# Editing a minibinder against a phage protein

The target is a phage protein.

Target sequence: MGKLKGITVTLVDKTISGKDPFGNPIKVDFDIKIENVLVAPATTEDITNQLSLTGKKVEYILAIPKGDKHDWEDKEVCFFDKKWRTVGLALEGIEELIPLEWNKKVMVERYE

Starting binder: PSPEESMKMQQKLSQIVIDALDDIIAFIYSPKKKSKRRLRMLKARAKRAEETADRMLEEFENQ

Computed backbone of the complex, before any changes:
């Protein structure tokens, strides 16, 4: 019985591990595994639009499963044994309006 | 099927579903007035896209 499933990607987020002597927060990276993410090459339209709007070259589109509450803005994402960085804001549809397991679109560019 | 062929099929089928999702998202974020008929059509197409992707995956895995 074949059913399309996504891959697991790693979202690298920041958390606060304390404060320095001046009261400034100390931020550290931590990895979050996000399962069942669809990944496909960006279309020419997506690449052109993002280059015009942000100056960044999008290479992949990620579809994130319903229920995700994470912040995807300006984050590192790891998959295909490579590092990627999210471009722009995640575009999220209302879960009740979308008859798919996925409701959120995230675009990524090659990191570095 | 080879690992490369499997990965290409996975991306192809993912693209089918992503395109359907993107059409709904574009409708939601559009500044134009929302048509209930248009939304209903897009939802039906998305459901069919997922069903098509699942069927194609099953056929691919059975060969």
């Amino acid at each position: 019985m074949g059913k399309l499933k996504g891959i697991t990607v790693t979202l690298v987020d920041k958390t606060i591990s304390g404060k320095d002597p001046f009261g400034n927060p100390i931020k550290v990276d931590f990895d979050i595994k996000i399962e069942n993410v669809l990944v496909a090459p960006a279309t020419t339209e997506d690449i052109t639009n993002q280059l015009s709007l942000t100056g960044k070259k999008v290479e992949y589109i990620l579809a994130i499963p319903k229920g995700d509450k994470h912040d995807w803005e300006d984050k590192e994402v790891c998959f295909f044994d490579k590092k990627w960085r999210t471009v722009g804001l995640a575009l999220e549809g209302i879960e009740e309006l979308i008859p798919l397991e996925w409701n959120k679109k995230v675009m990524v560019e090659r990191y570095e | 099927p080879s690992p490369e062929e499997s990965m290409k099929m996975q991306q192809k089928l993912s693209q089918i579903v992503i395109d359907a999702l993107d059409d709904i998202i574009a409708f939601i974020y559009s500044p134009k007035k929302k048509s209930k008929r248009r939304l209903r059509m897009l939802k039906a197409r998305a459901k069919r896209a997922e069903e098509t992707a699942d069927r194609m995956l099953e056929e691919f895995e059975n060969q």

Every structure and outcome described here is a computed prediction, not a measurement.

## 1. L21R

Binder L21, in helix 1, sits among target I98, L100, W102 and N103. What happens when it becomes arginine?

Result: The edit is computed to be unfavorable, so the starting design remains the parent. R21 hydrogen-bonds to the backbone of target L91 and N103 but lies near target K105. Placing a positive charge beside another, while giving up hydrophobic contacts, probably costs more than those bonds return.

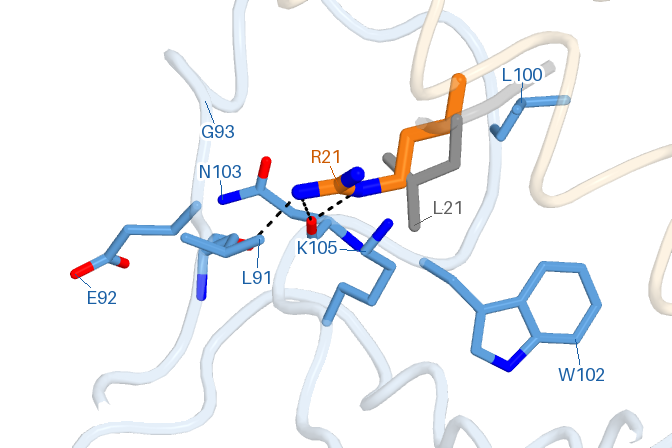
L21R is shown with the old side chain in gray, the new one in orange, and target residues including L91, N103 and K105 in blue. Each close-up shows one of several predicted models, with close polar atoms joined by dashes; the description keeps to bonds found in a majority of the models.

## 2. I24P and E58Y

Binder I24 in helix 1 touches target I98, while binder E58 in helix 2 meets target M1. How do proline at 24 and tyrosine at 58 fare?

Result: This pair is computed to be unfavorable and is dropped. Both new residues keep the old partners, so the contacts explain little. Proline lacks the backbone NH that a helix uses for hydrogen bonding, making it the likelier cause, though neither edit is tested alone.

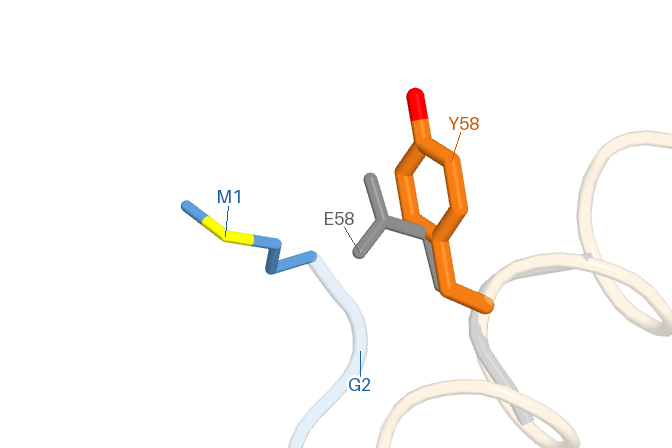
The E58Y edit appears beside target M1 and G2.

## 3. S14Y and V17Y

In helix 1, binder S14 touches target L38, and binder V17 rests against target L38, L100 and W102. What does tyrosine at both positions do?

Result: The mutant is computed to be about neutral, and the parent stays. Y14 spreads across target L4 through I7, L38 and V39 and hydrogen-bonds to the K5 backbone, while Y17 adds target L4. Binder Q10 loses its own bond to that backbone and binder Q15 leaves target A40, so gains and losses may cancel.

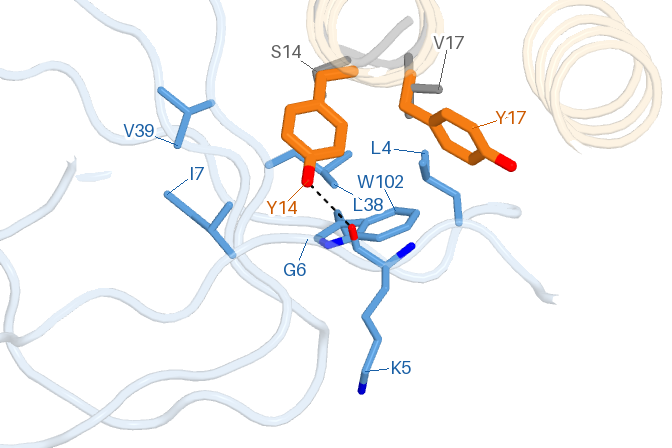
S14Y and V17Y are drawn with target L4, K5, L38, V39 and W102.

## 4. I25V and L57F

Binder I25 in helix 1 leans on target L91, and binder L57 in helix 2 lies against target K3. What follows from shrinking the first to valine and enlarging the second to phenylalanine?

Result: Together the edits are computed to be unfavorable, and neither is kept. V25 still reaches target L91, and F57 touches target L4 as well as K3. The contacts do not explain the decline, although valine's smaller surface and weaker preference for helices could contribute.

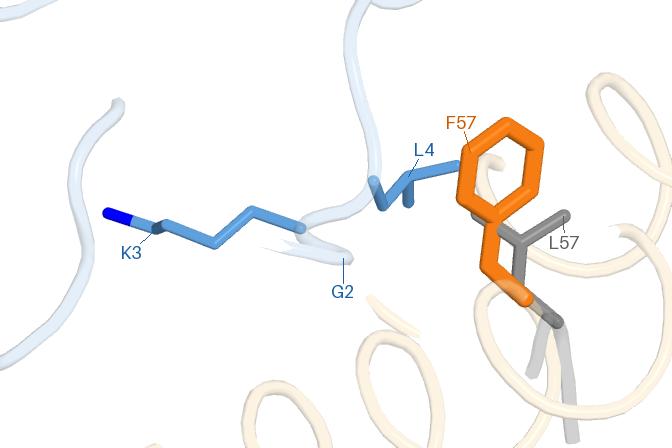
L57F is shown near target G2, K3 and L4.

## 5. L57P

Binder L57 meets target K3 from late in helix 2. How does proline compare there?

Result: The substitution is computed to be strongly unfavorable, so leucine stays. P57 loses target K3 and only grazes G2. Besides removing a contact, proline probably distorts the stretch of helix facing the target's N-terminal residues.

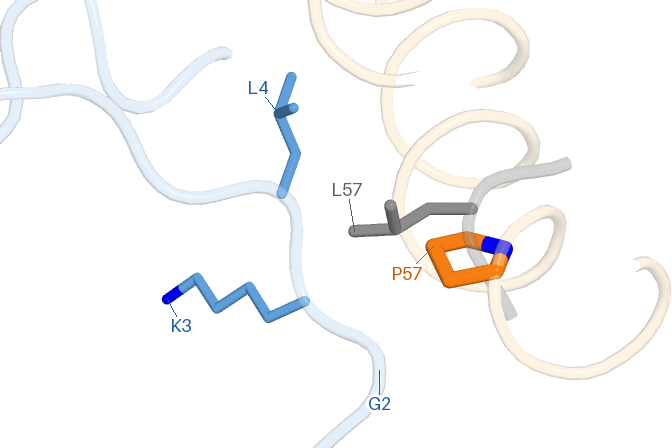
L57P appears with target G2, K3 and L4.

## 6. S14T and A46I

Binder S14 contacts target L38, and binder A46 in helix 2 sits against target P99 and L100. What is the effect of threonine at 14 and isoleucine at 46?

Result: This mutant is computed to be strongly unfavorable and is set aside. Both positions retain their partners, so the contacts do not account for so large a drop. Both new side chains branch next to the backbone, which may strain the helices or crowd a close fit. Their separate effects are unknown.

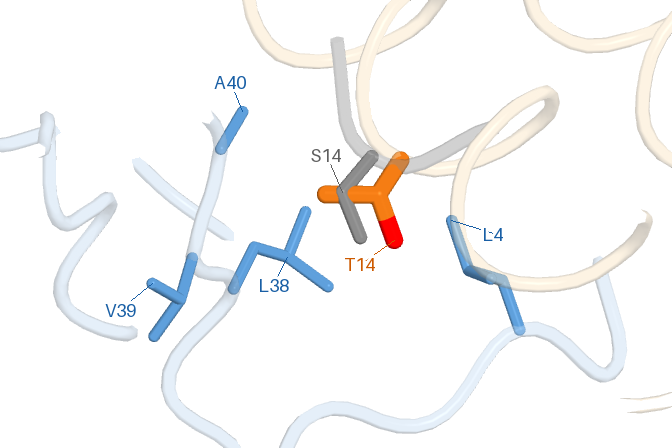
S14T is drawn beside target L4, L38, V39 and A40.

## 7. I24L and K43Q

Binder I24 touches target I98, and binder K43 in helix 2 lies along target L97 and P99. How does the design respond to leucine at 24 and glutamine at 43?

Result: The pair is computed to be favorable, and this mutant becomes the parent. L24 keeps target I98, while Q43 keeps target P99 and hydrogen-bonds to the L97 backbone. Binder I28 also gains target L97 and I98. A closer fit around this hydrophobic stretch may explain the gain, but neither edit can be credited alone.

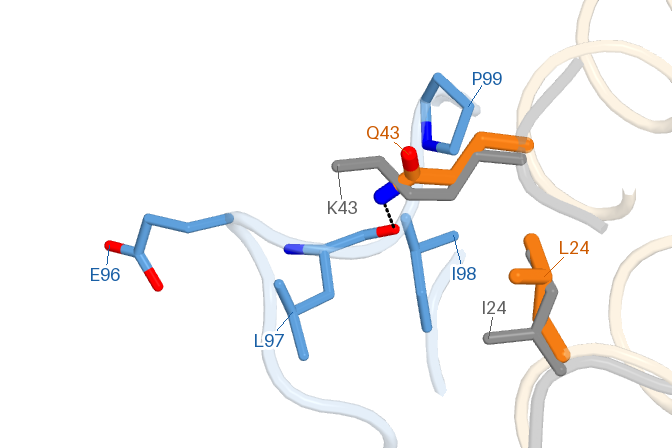
I24L and K43Q are shown with target E96, L97, I98 and P99.

## 8. V17R

Binder V17 faces the hydrophobic side chains of target L38, L100 and W102. What happens with arginine in its place?

Result: The edit is computed to be roughly neutral, and valine is retained. R17 still touches target L38 and W102, but loses L100 and approaches the like charge of K5. Its long hydrocarbon stem may stand in for valine well enough to make the charge tolerable.

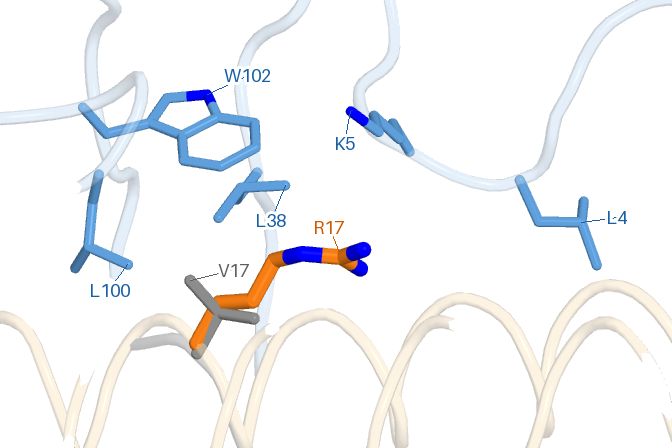
V17R appears among target L4, K5, L38, L100 and W102.

## 9. L21Y

Binder L21 is still surrounded by target I98, L100, W102 and N103. How does tyrosine fare at this site?

Result: Tyrosine is computed to be strongly unfavorable, leaving the parent unchanged. Y21 hydrogen-bonds to the backbone of target L91, G93 and N103 but loses W102, and binder I18 loses target L38 and A40. As with arginine, a larger side chain with a polar tip seems to gain hydrogen bonds at the expense of nearby hydrophobic packing.

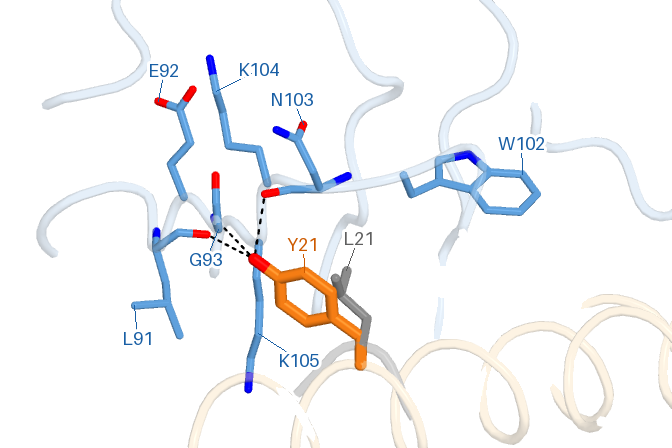
L21Y is drawn with target L91, G93, W102, N103 and K105.

## 10. V17F and I25T

Binder V17 contacts target L38, L100 and W102, and binder I25 contacts target L91. What comes of pairing phenylalanine at 17 with threonine at 25?

Result: The combination is computed to be unfavorable and is not carried forward. F17 adds target L4 and T25 keeps target L91, but binder I18 and L21 both lose contacts. The ring may displace its neighbors, or threonine may cover target L91 poorly. Both mutants that shrink binder I25 fare worse, though each carries a second edit.

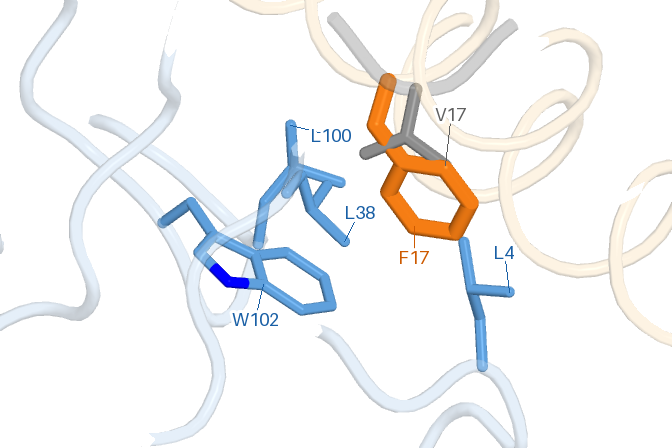
V17F is shown against target L4, L38, L100 and W102.

## 11. Q11W and S14Y

Early in helix 1, binder Q11 touches target P41 and binder S14 touches target L38. What do tryptophan at 11 and tyrosine at 14 change?

Result: Their joint effect is computed to be about neutral, so neither is adopted. W11 reaches target V39, P41, Y60 and F80, and Y14 again hydrogen-bonds to the target K5 backbone. Binder Q10 loses its bond there and binder I18 loses target I61, which may offset the wider coverage.

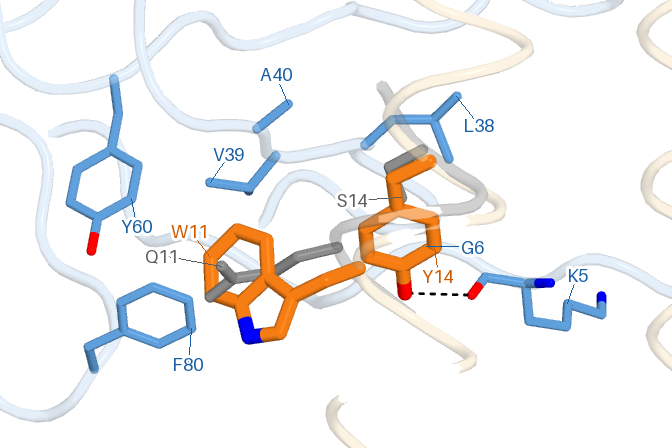
Q11W and S14Y appear with target K5, L38, V39, Y60 and F80.

## 12. Y29L

In the parent, binder Y29 at the end of helix 1 hydrogen-bonds to the backbone of target E92. How does leucine compare?

Result: Leucine is computed to be favorable, and Y29L joins the parent. L29 gives up the hydrogen bond and rests against target L91. Nearby, binder I25 gains target K104 and binder I28 gains target I94. A compact nonpolar side chain probably lets this end of the helix settle better against the target.

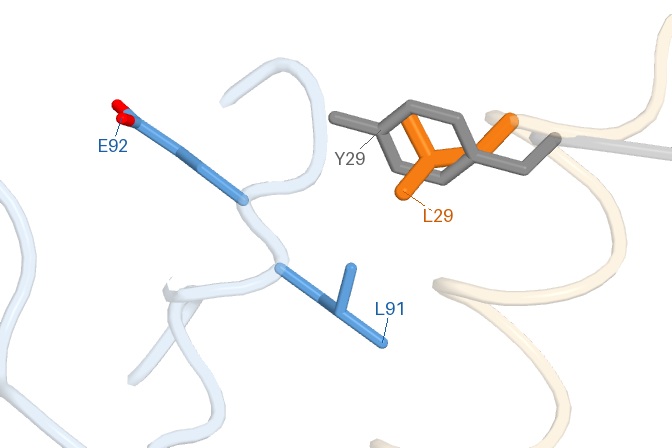
Y29L is drawn next to target L91 and E92.

## 13. M7Y

Binder M7, near the start of helix 1, touches target F80. What happens when it becomes tyrosine?

Result: The swap is computed to be essentially neutral, and methionine stays. Y7 contacts the same target residue and adds no other. An aromatic ring apparently offers no advantage over a flexible nonpolar chain here.

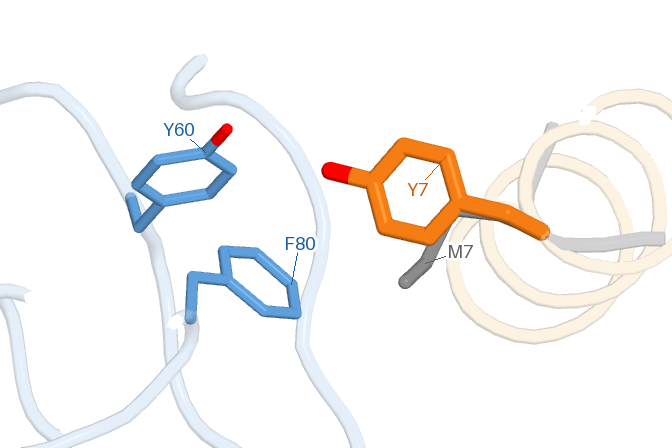
M7Y is shown with target Y60 and F80.

## 14. A53I

Binder A53 in helix 2 only brushes target L4. What does the larger isoleucine do?

Result: This edit is computed to be about neutral and is not kept. I53 makes fuller contact with target L4, and binder E58 gains a salt bridge to target K3. Binder D54 shifts its hydrogen bond from the backbone of target L4 to that of K3, suggesting a local rearrangement with little net benefit.

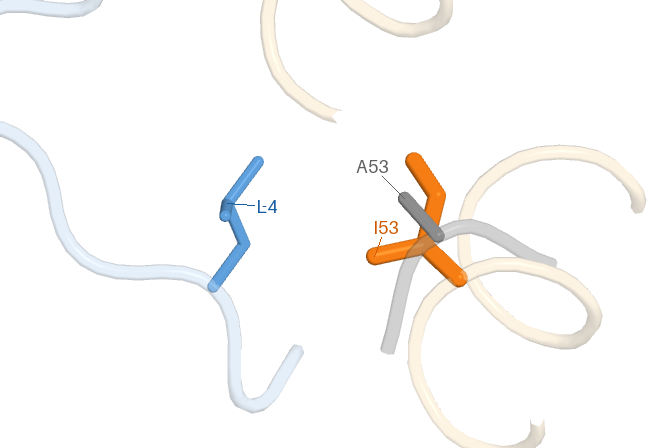
A53I appears beside target L4.

## 15. Q10F

Binder Q10 in helix 1 hydrogen-bonds to the backbone of target K5. What is the effect of phenylalanine there?

Result: Q10F is computed to be favorable and passes into the parent. The ring lies against target G6, I7, L38 and V39. Binder S14 gains a hydrogen bond to the target V39 backbone, and binder Q11 reaches target F80. Covering this nonpolar patch, together with the neighbors' new contacts, likely outweighs the lost bond.

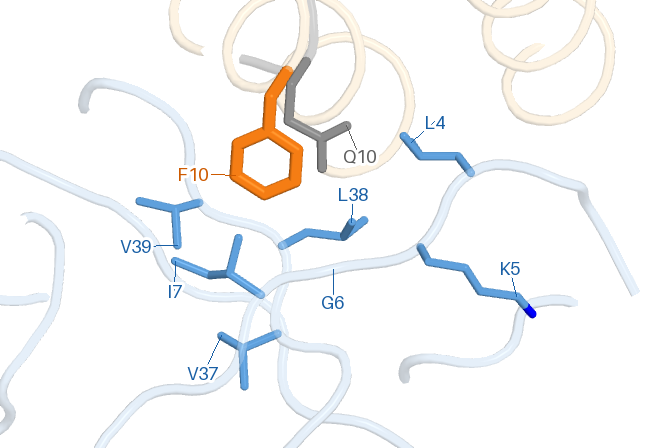
Q10F is drawn with target K5, G6, I7, L38 and V39.

## 16. Q43Y and K47I

In helix 2, binder Q43 and K47 both touch target P99, and Q43 also hydrogen-bonds to the target L97 backbone. How do tyrosine at 43 and isoleucine at 47 fare?

Result: The mutant is computed to be about level with the parent, which stays. Y43 lies against target L97 and P99 without the hydrogen bond, and binder I47 and A46 both meet P99. Added nonpolar contact may simply make up for the bond.

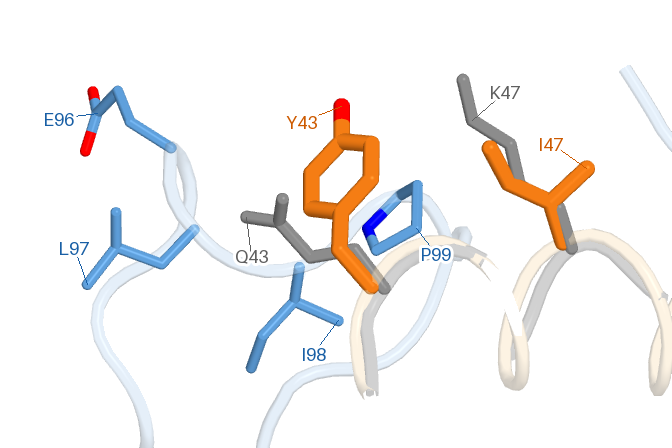
Q43Y and K47I are shown near target E96, L97, I98 and P99.

## 17. E50L and D54Q

In helix 2, binder E50 touches target G2 and L100 and sits near the like charge of E101. Binder D54 touches target G2 and K3 and hydrogen-bonds to the K3 and L4 backbone. What happens when leucine and glutamine replace these acids?

Result: The pair is computed to be roughly neutral, and both acids remain. L50 contacts target L4 and L100, while Q54 spans target M1 through L4 and keeps only the bond to L4. Any relief of charge repulsion may be small, or balanced by the lost bond.

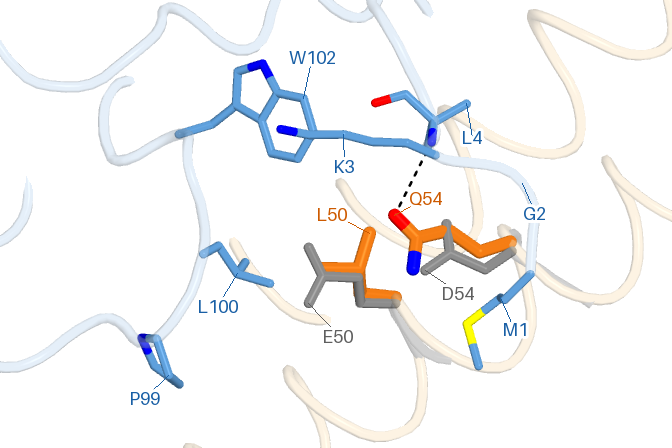
E50L and D54Q appear with target M1, G2, K3, L4 and L100.

## 18. E50F

Binder E50 lies against target G2 and L100, close to E101. What does phenylalanine do as a single edit?

Result: It is computed to be about neutral, so the parent is unchanged. F50 touches target L4, L100 and W102, and the like-charge pairing disappears. The contacts do not explain why this brings no gain.

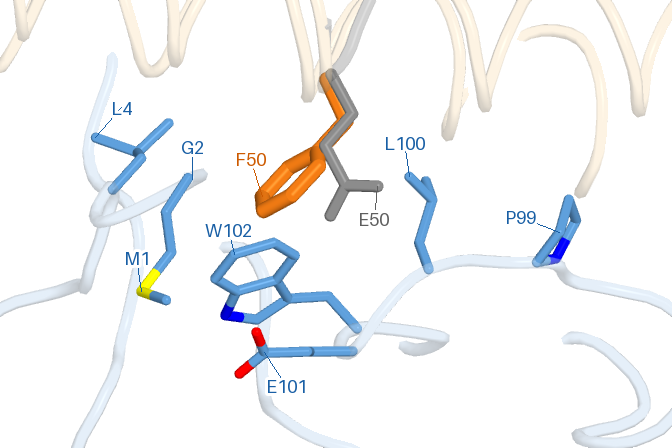
E50F is drawn among target L4, L100, E101 and W102.

## The final design and what the predictions favor

The best design is mutant 15, which carries Q10F, I24L, Y29L and K43Q. It is computed to be far more favorable than the start, and its interface is predicted with confidence.

Final binder: PSPEESMKMFQKLSQIVIDALDDLIAFILSPKKKSKRRLRMLQARAKRAEETADRMLEEFENQ

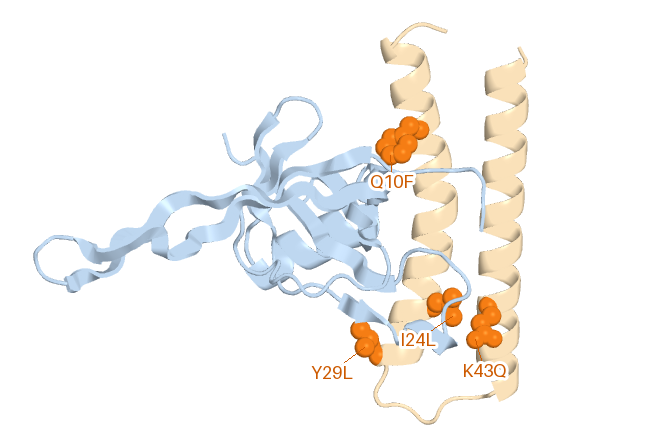
The whole final complex shows the target in pale blue and the binder in pale orange, with side chains that differ from the start as orange spheres.

The predictions favor a largely hydrophobic face along helix 1. At one end, binder F10 covers target G6, I7, L38 and V39. In the middle, binder V17, I18 and L21 meet the surface formed by target L38, I61, I98, L100 and W102, with binder D22 alongside in a salt bridge to target K105. At the other end, the aliphatic binder residues L24, I25, I28 and L29 cover target L91, I94, L97 and I98. Positions 18, 22 and 28 are never edited, so their roles rest on modelled contacts alone.

At binder positions 10 and 29, nonpolar packing is favored over the original hydrogen bonds to the target backbone. Position 21 prefers leucine to the larger, polar-tipped arginine and tyrosine, whereas position 17 is more tolerant. Leucine at 24 and glutamine at 43 are favored as a pair. The larger or more hydrophobic side chains tried at 7, 11, 47, 50 and 53 bring no clear predicted gain.

The predictions argue against proline in either helix. Less certainly, since the evidence comes from paired edits, they also argue against shrinking binder I25 and against combining branched side chains at positions 14 and 46, where the favored design keeps a small serine and alanine.